The target was the LPS export ABC transporter periplasmic protein LptC, from Chlorobiaceae.

Target sequence: MARVDLTTSGIRHGVVQAAHEAEYRTKNGSEYHLDGGVKLTLFDDNGRATTTITAESAVIHDNQDIEATGSVVVTSTEGTILSTEYVRRSAKDTMIRSDRAVTITMPEEIIRGKGFESDQALKRYRIFRGSGEALIQQ

Starting binder sequence: MEKRRFFIEELEEKYGPVELLSLEVEEDGRLFLEIEFRGEIIDVESDDFNELFEKAVEEVKKRAN

A model of the two together, with the target as the first chain:
């Protein structure tokens, strides 16, 4: 199991774990290619884990952008689940985005679309070209 | 548990083509929906998904005559 810590100025904001990892040197640092099942854990400013992303593979770019591909599932600690085939997390704004088909599942609603953008904790998000379903619970 | 498919398909059957441009969920629970109907952009908002969709239906109905 390989592990890559994501830090900025000594503060850890993420941990990526995978069965396999390959490191490639670049002009600005290193790029990591991860496969065999990938789990990314993201932390808030207080060090609390807020988000888990699982995928078949991922690339961590030397600017710390992360691309996750294959059966991507984003789970928030508050119970929102986002499923897609591809997501990119930007280190610049910490937003996660995709242009692929997406399903967002909440306790009472299921929303589908093509394309999304969201904060990494899935507290605020926008779905494009979508449709929605409401789950009626007792 | 019962799932209910809403509303774009129902709108299209009754009033003609409707395009859902975006659906936003804010951290405080505020919801925003943007649709296009007959070349016009319609924006509605609510704290509740059912109310949000009802508002969208009403705006489409107003424009459909």
């Amino acid at each position: 199991m390989a592990r890559v810590d994501l830090t900025t100025s000594g503060i850890r904001h993420g941990v990526v774990q995978a069965a396999h990892e390959a490191e490639y040197r670049t002009k600005n640092g290193s790029e990591y290619h991860l496969d065999g099942g990938v789990k990314l854990t993201l932390f808030d400013d207080n060090g609390r884990a807020t988000t888990t992303i699982t995928a078949e593979s991922a690339v961590i770019h030397d600017n710390q952008d992360i691309e996750a591909t294959g059966s991507v599932v984003v789970t928030s600690t508050e119970g929102t689940i986002l499923s897609t085939e591809y997501v990119r997390r930007s280190a610049k704004d910490t937003m996660i985005r995709s242009d692929r088909a997406v399903t967002i599942t909440m306790p009472e609603e299921i929303i589908r679309g093509k394309g999304f953008e969201s904060d990494q904790a899935l507290k605020r998000y926008r779905i494009f070209r979508g449709s929605g379903e409401a789950l009626i619970q007792q | 548990m019962e799932k209910r498919r809403f509303f774009i398909e129902e709108l299209e059957e009754k009033y003609g083509p409707v395009e859902l441009l975006s659906l936003e969920v804010e951290e405080d629970g505020r919801l925003f929906l943007e649709i296009e109907f007959r070349g016009e952009i319609i924006d509605v908002e609510s704290d509740d998904f059912n109310e949000l969709f009802e508002k969208a239906v009403e705006e489409v109905k107003k424009r459909a005559n």

Nothing here was measured experimentally; all structures and binding effects were computational predictions.

## Trial 1: positions 23 and 24

In our computational screen, L to N at position 23 with E to K at position 24 was predicted to weaken binding greatly. In the parent, the best design so far, both residues sat in the binder's second strand. L23 lay against target I111 and hydrogen-bonded through its backbone to target I127, while E24 formed a salt bridge with target R126. The variant could not be placed reliably and was dropped. Lost hydrophobic packing or charge repulsion might have contributed, but this trial could not separate them.

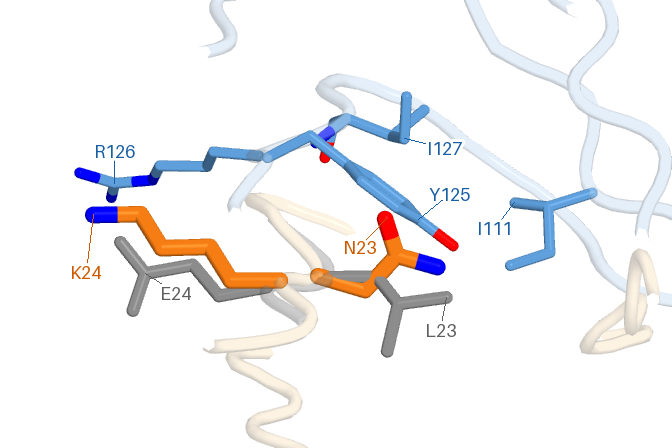
L to N at position 23 and E to K at position 24 are laid onto the parent's pose near target I111, R126 and I127, with old side chains gray, new ones orange and target residues blue. Here and below, any dashes link polar atoms that lie close in one sampled model; some don't hold up in repeat predictions, and the text doesn't count them.

## Trial 2: position 7

Compared with the parent, F to K at position 7 produced tighter predicted binding. F7, in the first strand, had made no consistent contact, whereas K7 rested against target E133, a plausible neighbor for a positive side chain. The strand also seemed to slide: the backbone bond to target I136 passed from binder E2 to R4, binder K3 reached I136, and R4 reached target Q138. Binder E19 lost its salt bridge to target R129. The benefit may have come partly from this realignment, and the variant became the parent.

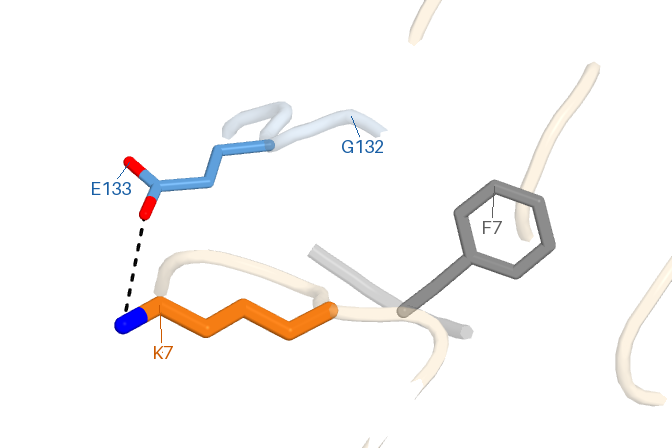
F to K at position 7 is shown near target G132 and E133, with the old binder laid onto the new pose.

## Trial 3: position 27

For the variant with E to K at position 27, the predicted strength of binding persisted. This loop residue touched target K123 before and after, and the lysine added a salt bridge to target D119. With both charges nearby, the site apparently accepted either sign. We kept the parent.

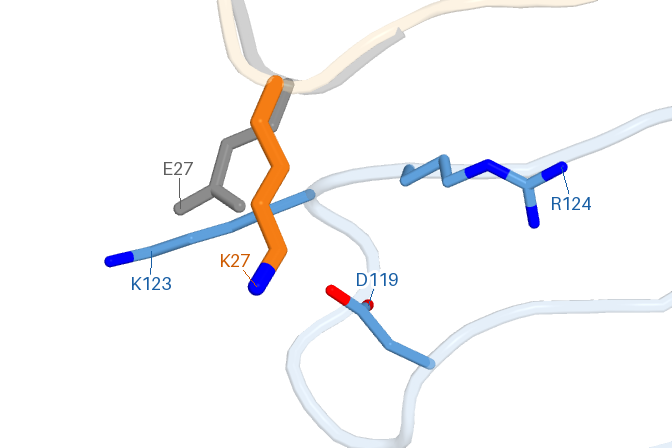
E to K at position 27 is shown with target D119, K123 and R124.

## Trial 4: positions 24 and 25

Our screen predicted that E to Q at position 24 with V to I at position 25 would weaken binding. Q24 stayed against target R126 and added a hydrogen bond to it. I25, like the valine, packed against target Y125 and bonded to its backbone. These contacts did not explain the decline, and neither mutation was carried forward.

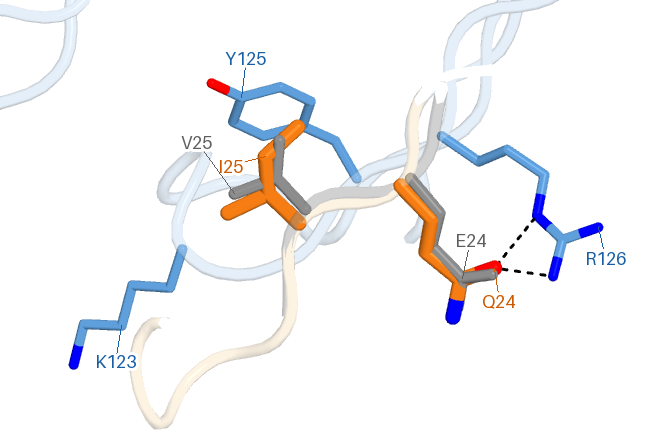
E to Q at position 24 and V to I at position 25 appear beside target Y125 and R126.

## Trial 5: position 50

N to A at position 50, set against the parent, gave tighter predicted binding. In the binder's second helix, N50 had touched target I136 and hydrogen-bonded to the backbone of target L135. Alanine gave up the bond but kept the contact with I136. A small, nonpolar, helix-favoring residue probably suited this hydrophobic neighbor better than an amide, which is costly to strip of water. This variant became the parent.

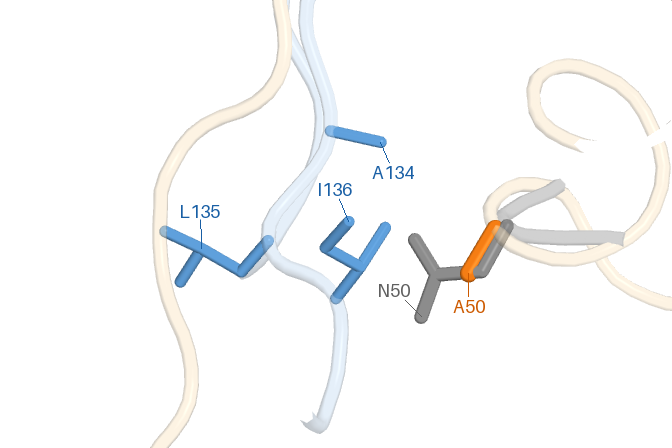
N to A at position 50 is shown with target A134, L135 and I136.

## Trial 6: position 2

With E to R at position 2, the computed binding strength held steady. Both residues bonded to target Q138 through the backbone, which likely explained why the charge mattered so little. A salt bridge appeared elsewhere, between binder E27 and target K123, but the parent stayed.

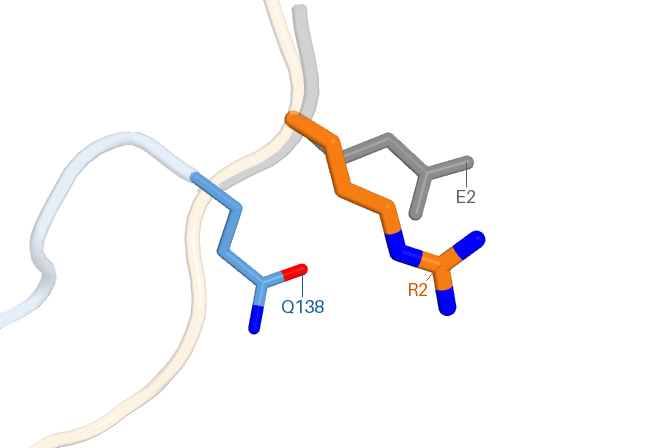
E to R at position 2 is shown beside target Q138.

## Trial 7: position 3

In the screen, K to Q at position 3 was predicted to leave binding essentially unchanged. K3, in the first strand, had formed a salt bridge with target E108 and lain along target L135, I136 and Q137. Glutamine lost the bridge and only grazed those last residues, while binder E54 gained contact with I136. The lysine's contacts therefore looked dispensable or easily compensated. The mutation was not kept.

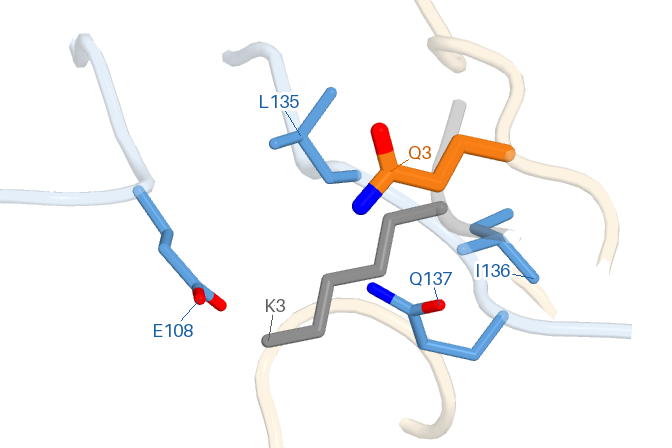
K to Q at position 3 is shown with target E108, L135, I136 and Q137.

## Trial 8: position 24

E to K at position 24, now alone, produced predicted binding equivalent to the parent's. The salt bridge with target R126 gave way to like charges in close proximity, yet the side chains still packed together. Water may have screened the repulsion. This cast suspicion on the loss of L23 in trial 1, although that trial had a different parent. We retained E24.

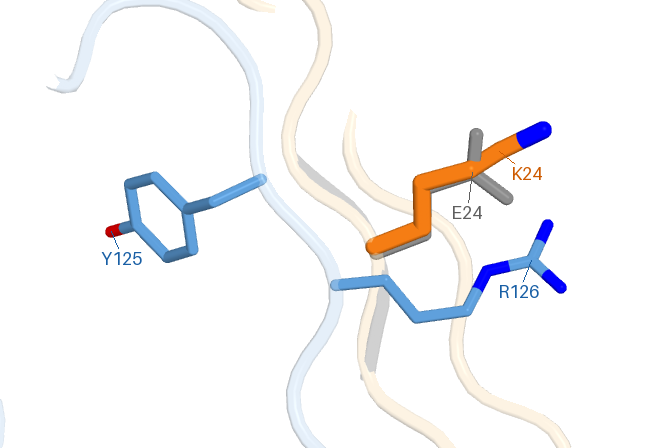
E to K at position 24 is shown with target Y125 and R126.

## Trial 9: positions 3 and 49

For the variant with K to G at position 3 and F to Y at position 49, the predicted strength of binding shrank. Y49, in the second helix, kept phenylalanine's contacts with target M106, E109 and I111 and added a hydrogen bond to target Y125. G3 lost the bridge to target E108 and merely brushed target L135 and I136. Nearby, binder E2, R4 and R5 lost contacts with target Q138, I136 and E133, respectively.

Since glutamine had been tolerated at position 3, glycine's flexibility was a likelier problem than the missing charge, though the tyrosine could also have contributed. The parent stood.

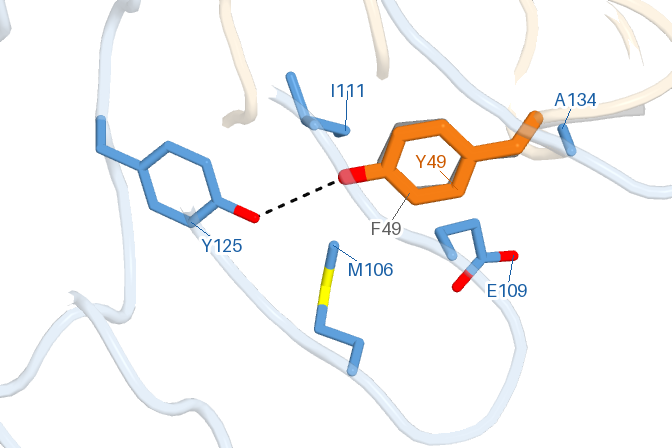
F to Y at position 49 is shown among target M106, E109, I111 and Y125.

## Trial 10: position 19

Our screen predicted that E to K at position 19 would leave binding about the same. In this parent, E19 in the second strand bridged to target R129, whereas K19 found no lasting partner. Binder E27 gained a backbone bond to target K123. Once again a salt bridge seemed expendable, and the parent was retained.

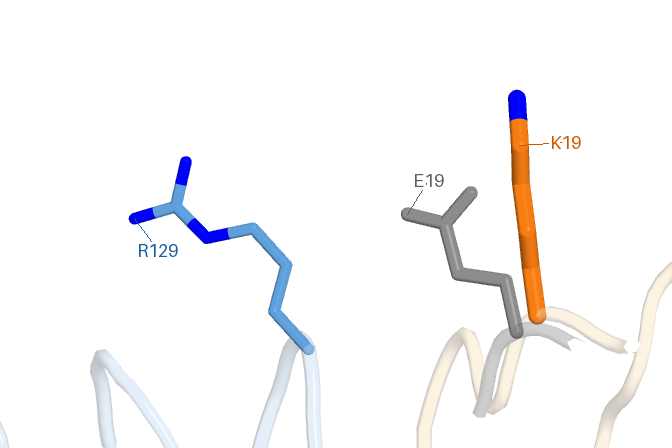
E to K at position 19 is shown near target R129.

## Trial 11: positions 21 and 27

L to I at position 21 with E to Y at position 27 yielded predicted binding comparable to the parent's. Position 21 kept its backbone bond to target R129. Where E27 had touched only target K123, tyrosine also reached target R124 and hydrogen-bonded to target D119. Binder E24 and E26 gained salt bridges to R124, and E54 met target I136. The added contacts brought no clear advantage, perhaps because many were exposed to water, and both mutations were set aside.

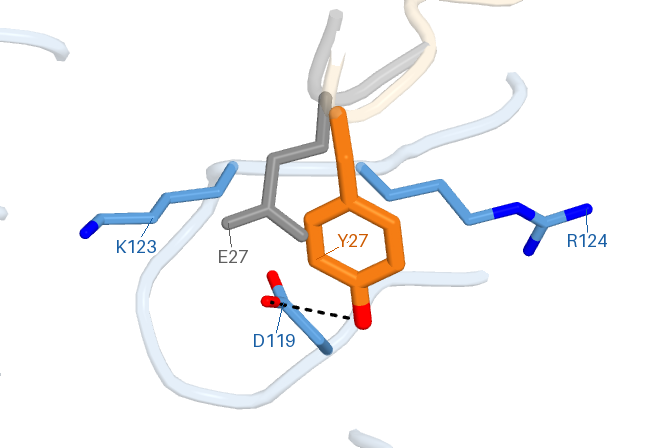
E to Y at position 27 is shown with target D119, K123 and R124.

## Trial 12: positions 4 and 23

With R to K at position 4 and L to P at position 23, the predicted strength of binding fell sharply. R4 had bonded to the backbone of target I136 and leaned on I136 and Q138, while L23 had packed against target I111 and paired with target I127. No dependable binding arrangement emerged, and the variant was discarded.

Proline lacks a backbone NH and disrupts strands, making it the stronger suspect. Both replacements of L23 had now accompanied a severe predicted loss, though neither was tested alone.

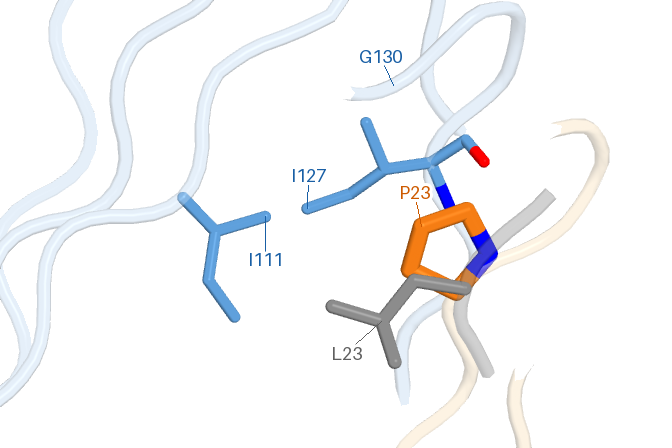
L to P at position 23 is shown near target I111, I127 and G130.

## Trial 13: position 25

In our screen, V to I at position 25 alone was predicted to weaken binding. The backbone bond and packing with target Y125 both survived, so the contacts offered no explanation. Perhaps the extra carbon fitted poorly against the ring. The result suggested that isoleucine could account for the decline in trial 4, and we kept V25.

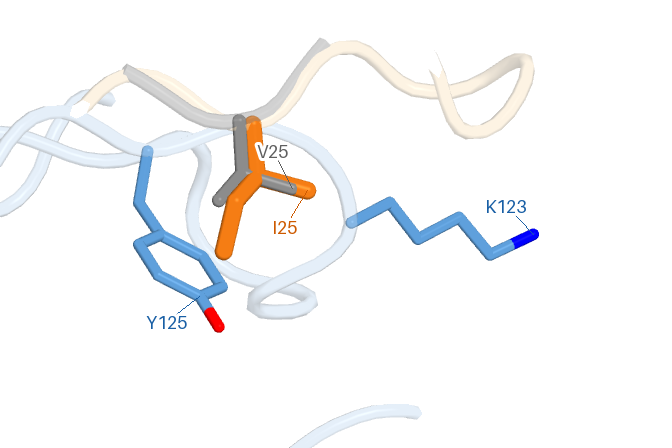
V to I at position 25 is shown beside target K123 and Y125.

## Trial 14: position 6

Relative to the parent, F to D at position 6 produced far looser predicted binding. F6 had paired with the backbone of target A134 and packed against target I136. With aspartate, the binder shifted: D6 formed a salt bridge with target R112, binder R4 moved to target T105 and I110, and R5 paired with I110. Binder K3 and R4 lost their hold on I136, and E2 its bond to target Q138.

Aspartate is charged and poorly suited to strands, so it probably undermined both the hydrophobic packing and the original pairing. The parent remained.

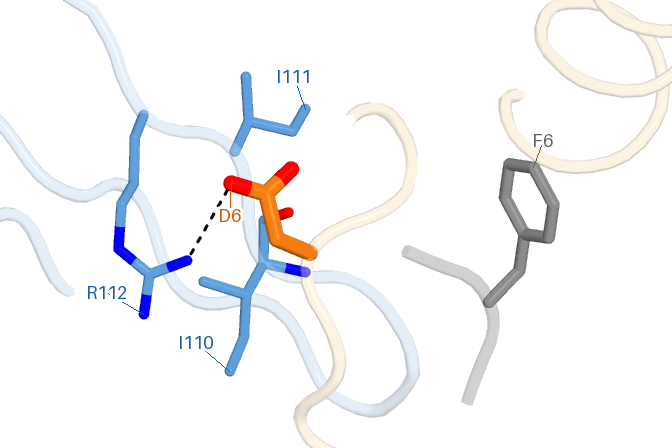
F to D at position 6 is shown near target I110, I111 and R112, with the old binder laid onto the new pose.

## Trial 15: positions 7 and 49

For the variant with K to T at position 7 and F to R at position 49, predicted binding strength shrank greatly. T7 lost the contact with target E133 and scarcely reached target G132. R49 bridged to target E109 and still touched I111, but lost M106. Binder K3 and R4 lost packing with target I136, and I8 lost its backbone bond to G132, although E27 gained a bridge to target K123.

A charge may have been costly in the partly hydrophobic site of F49, but the first strand had loosened too, so the cause stayed uncertain. Neither mutation was kept.

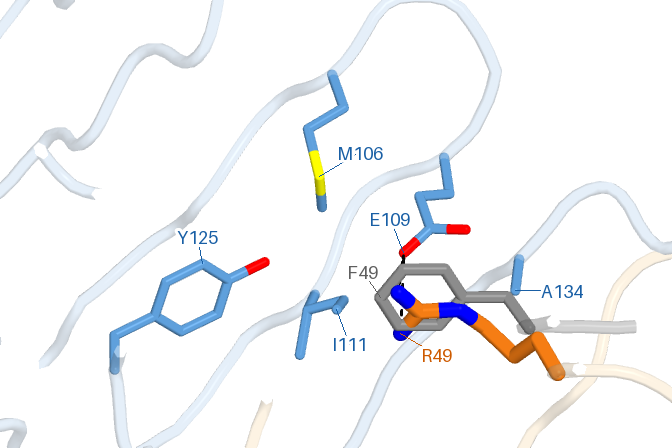
F to R at position 49 is shown among target M106, E109, I111 and Y125.

## Trial 16: position 24

The screen predicted that E to V at position 24 would leave binding much as it was. Valine lost the salt bridge to target R126 but still lay against it, and binder E27 gained a bridge to target K123. Negative, positive and nonpolar residues had now fared alike here, suggesting that charge mattered little. The parent was unchanged.

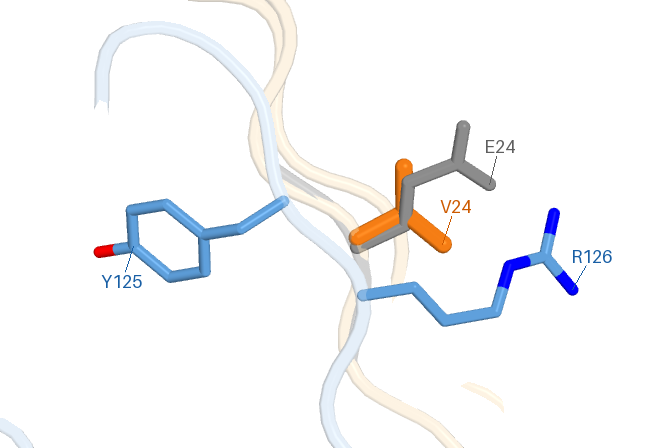
E to V at position 24 is shown with target Y125 and R126.

## Trial 17: positions 20 and 31

L to F at position 20 with L to K at position 31 produced tighter predicted binding than the parent. F20, in the second strand, kept leucine's backbone bond to target G130 and its packing against G130 and S131. Position 31, in the third strand, had no stable target contact in either form. A flat ring might cover the exposed backbone at a glycine better, or lysine might suit the binder's own surface, but the unchanged contacts could not decide this. Both mutations were carried forward.

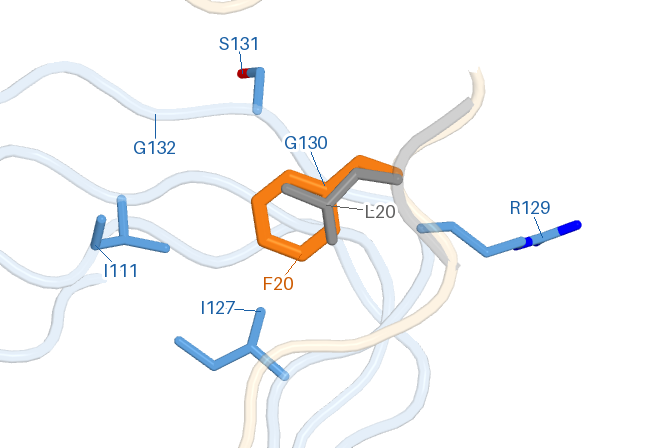
L to F at position 20 is shown near target R129, G130, S131 and G132.

## Trial 18: positions 8 and 12

For the variant with I to F at position 8 and E to K at position 12, the predicted strength of binding grew. Both lay in the first helix. Position 8 kept its backbone bond to target G132, and position 12 made no persistent target contact before or after. The contacts left the gain unexplained, and neither mutation could be credited alone. Both were kept.

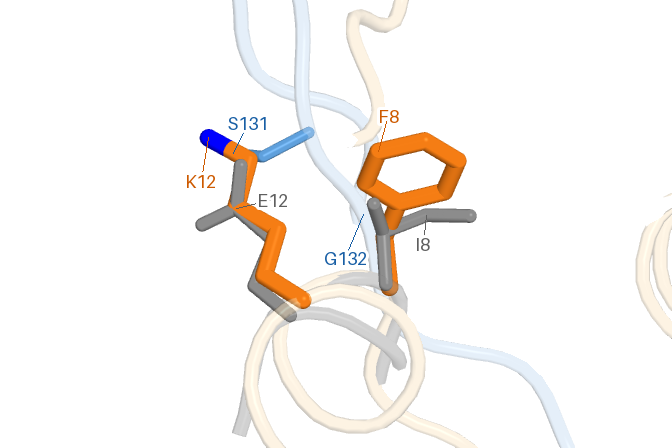
I to F at position 8 and E to K at position 12 are shown with target S131 and G132.

## The final design

That last variant was the best overall, with a confidently modelled interface and far stronger predicted binding than the start. It carried K7, F8, K12, F20, K31 and A50.

Final binder sequence: MEKRRFKFEELKEKYGPVEFLSLEVEEDGRKFLEIEFRGEIIDVESDDFAELFEKAVEEVKKRAN

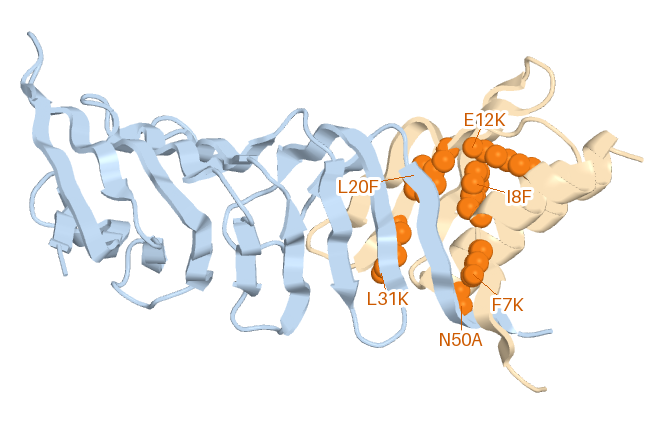
The whole final complex is shown with the target pale blue, the binder pale orange and side chains that differ from the start as orange spheres.

## What this target wanted

The predictions favored a binder that paired backbone to backbone along the target's strands. Binder positions 2, 4, 6 and 8 followed target Q138, I136, A134 and G132, while positions 20, 21, 23 and 25 followed target G130, R129, I127 and Y125.

Around that framework, they favored nonpolar side chains: F6 and a small A50 against target I136, V25 rather than isoleucine against target Y125, and, less certainly, L23 against target I111 and F49 against target M106 and E109. Binder F53 also covered target I111 and A134 but was never varied. Lysine was preferred to phenylalanine at position 7, beside target E133. F8 and F20 were favored only alongside K12 and K31, respectively.

Binder positions 2, 3, 19, 24 and 27 tolerated changes of charge, so their salt bridges appeared to offer little. The clearest things to avoid were aspartate at position 6 and isoleucine at 25. Paired mutations also cautioned against asparagine or proline at 23, glycine at 3, threonine at 7, and arginine or tyrosine at 49. Overall, the predictions favored intact strand pairing and well-fitted hydrophobic contacts over additional polar bonds.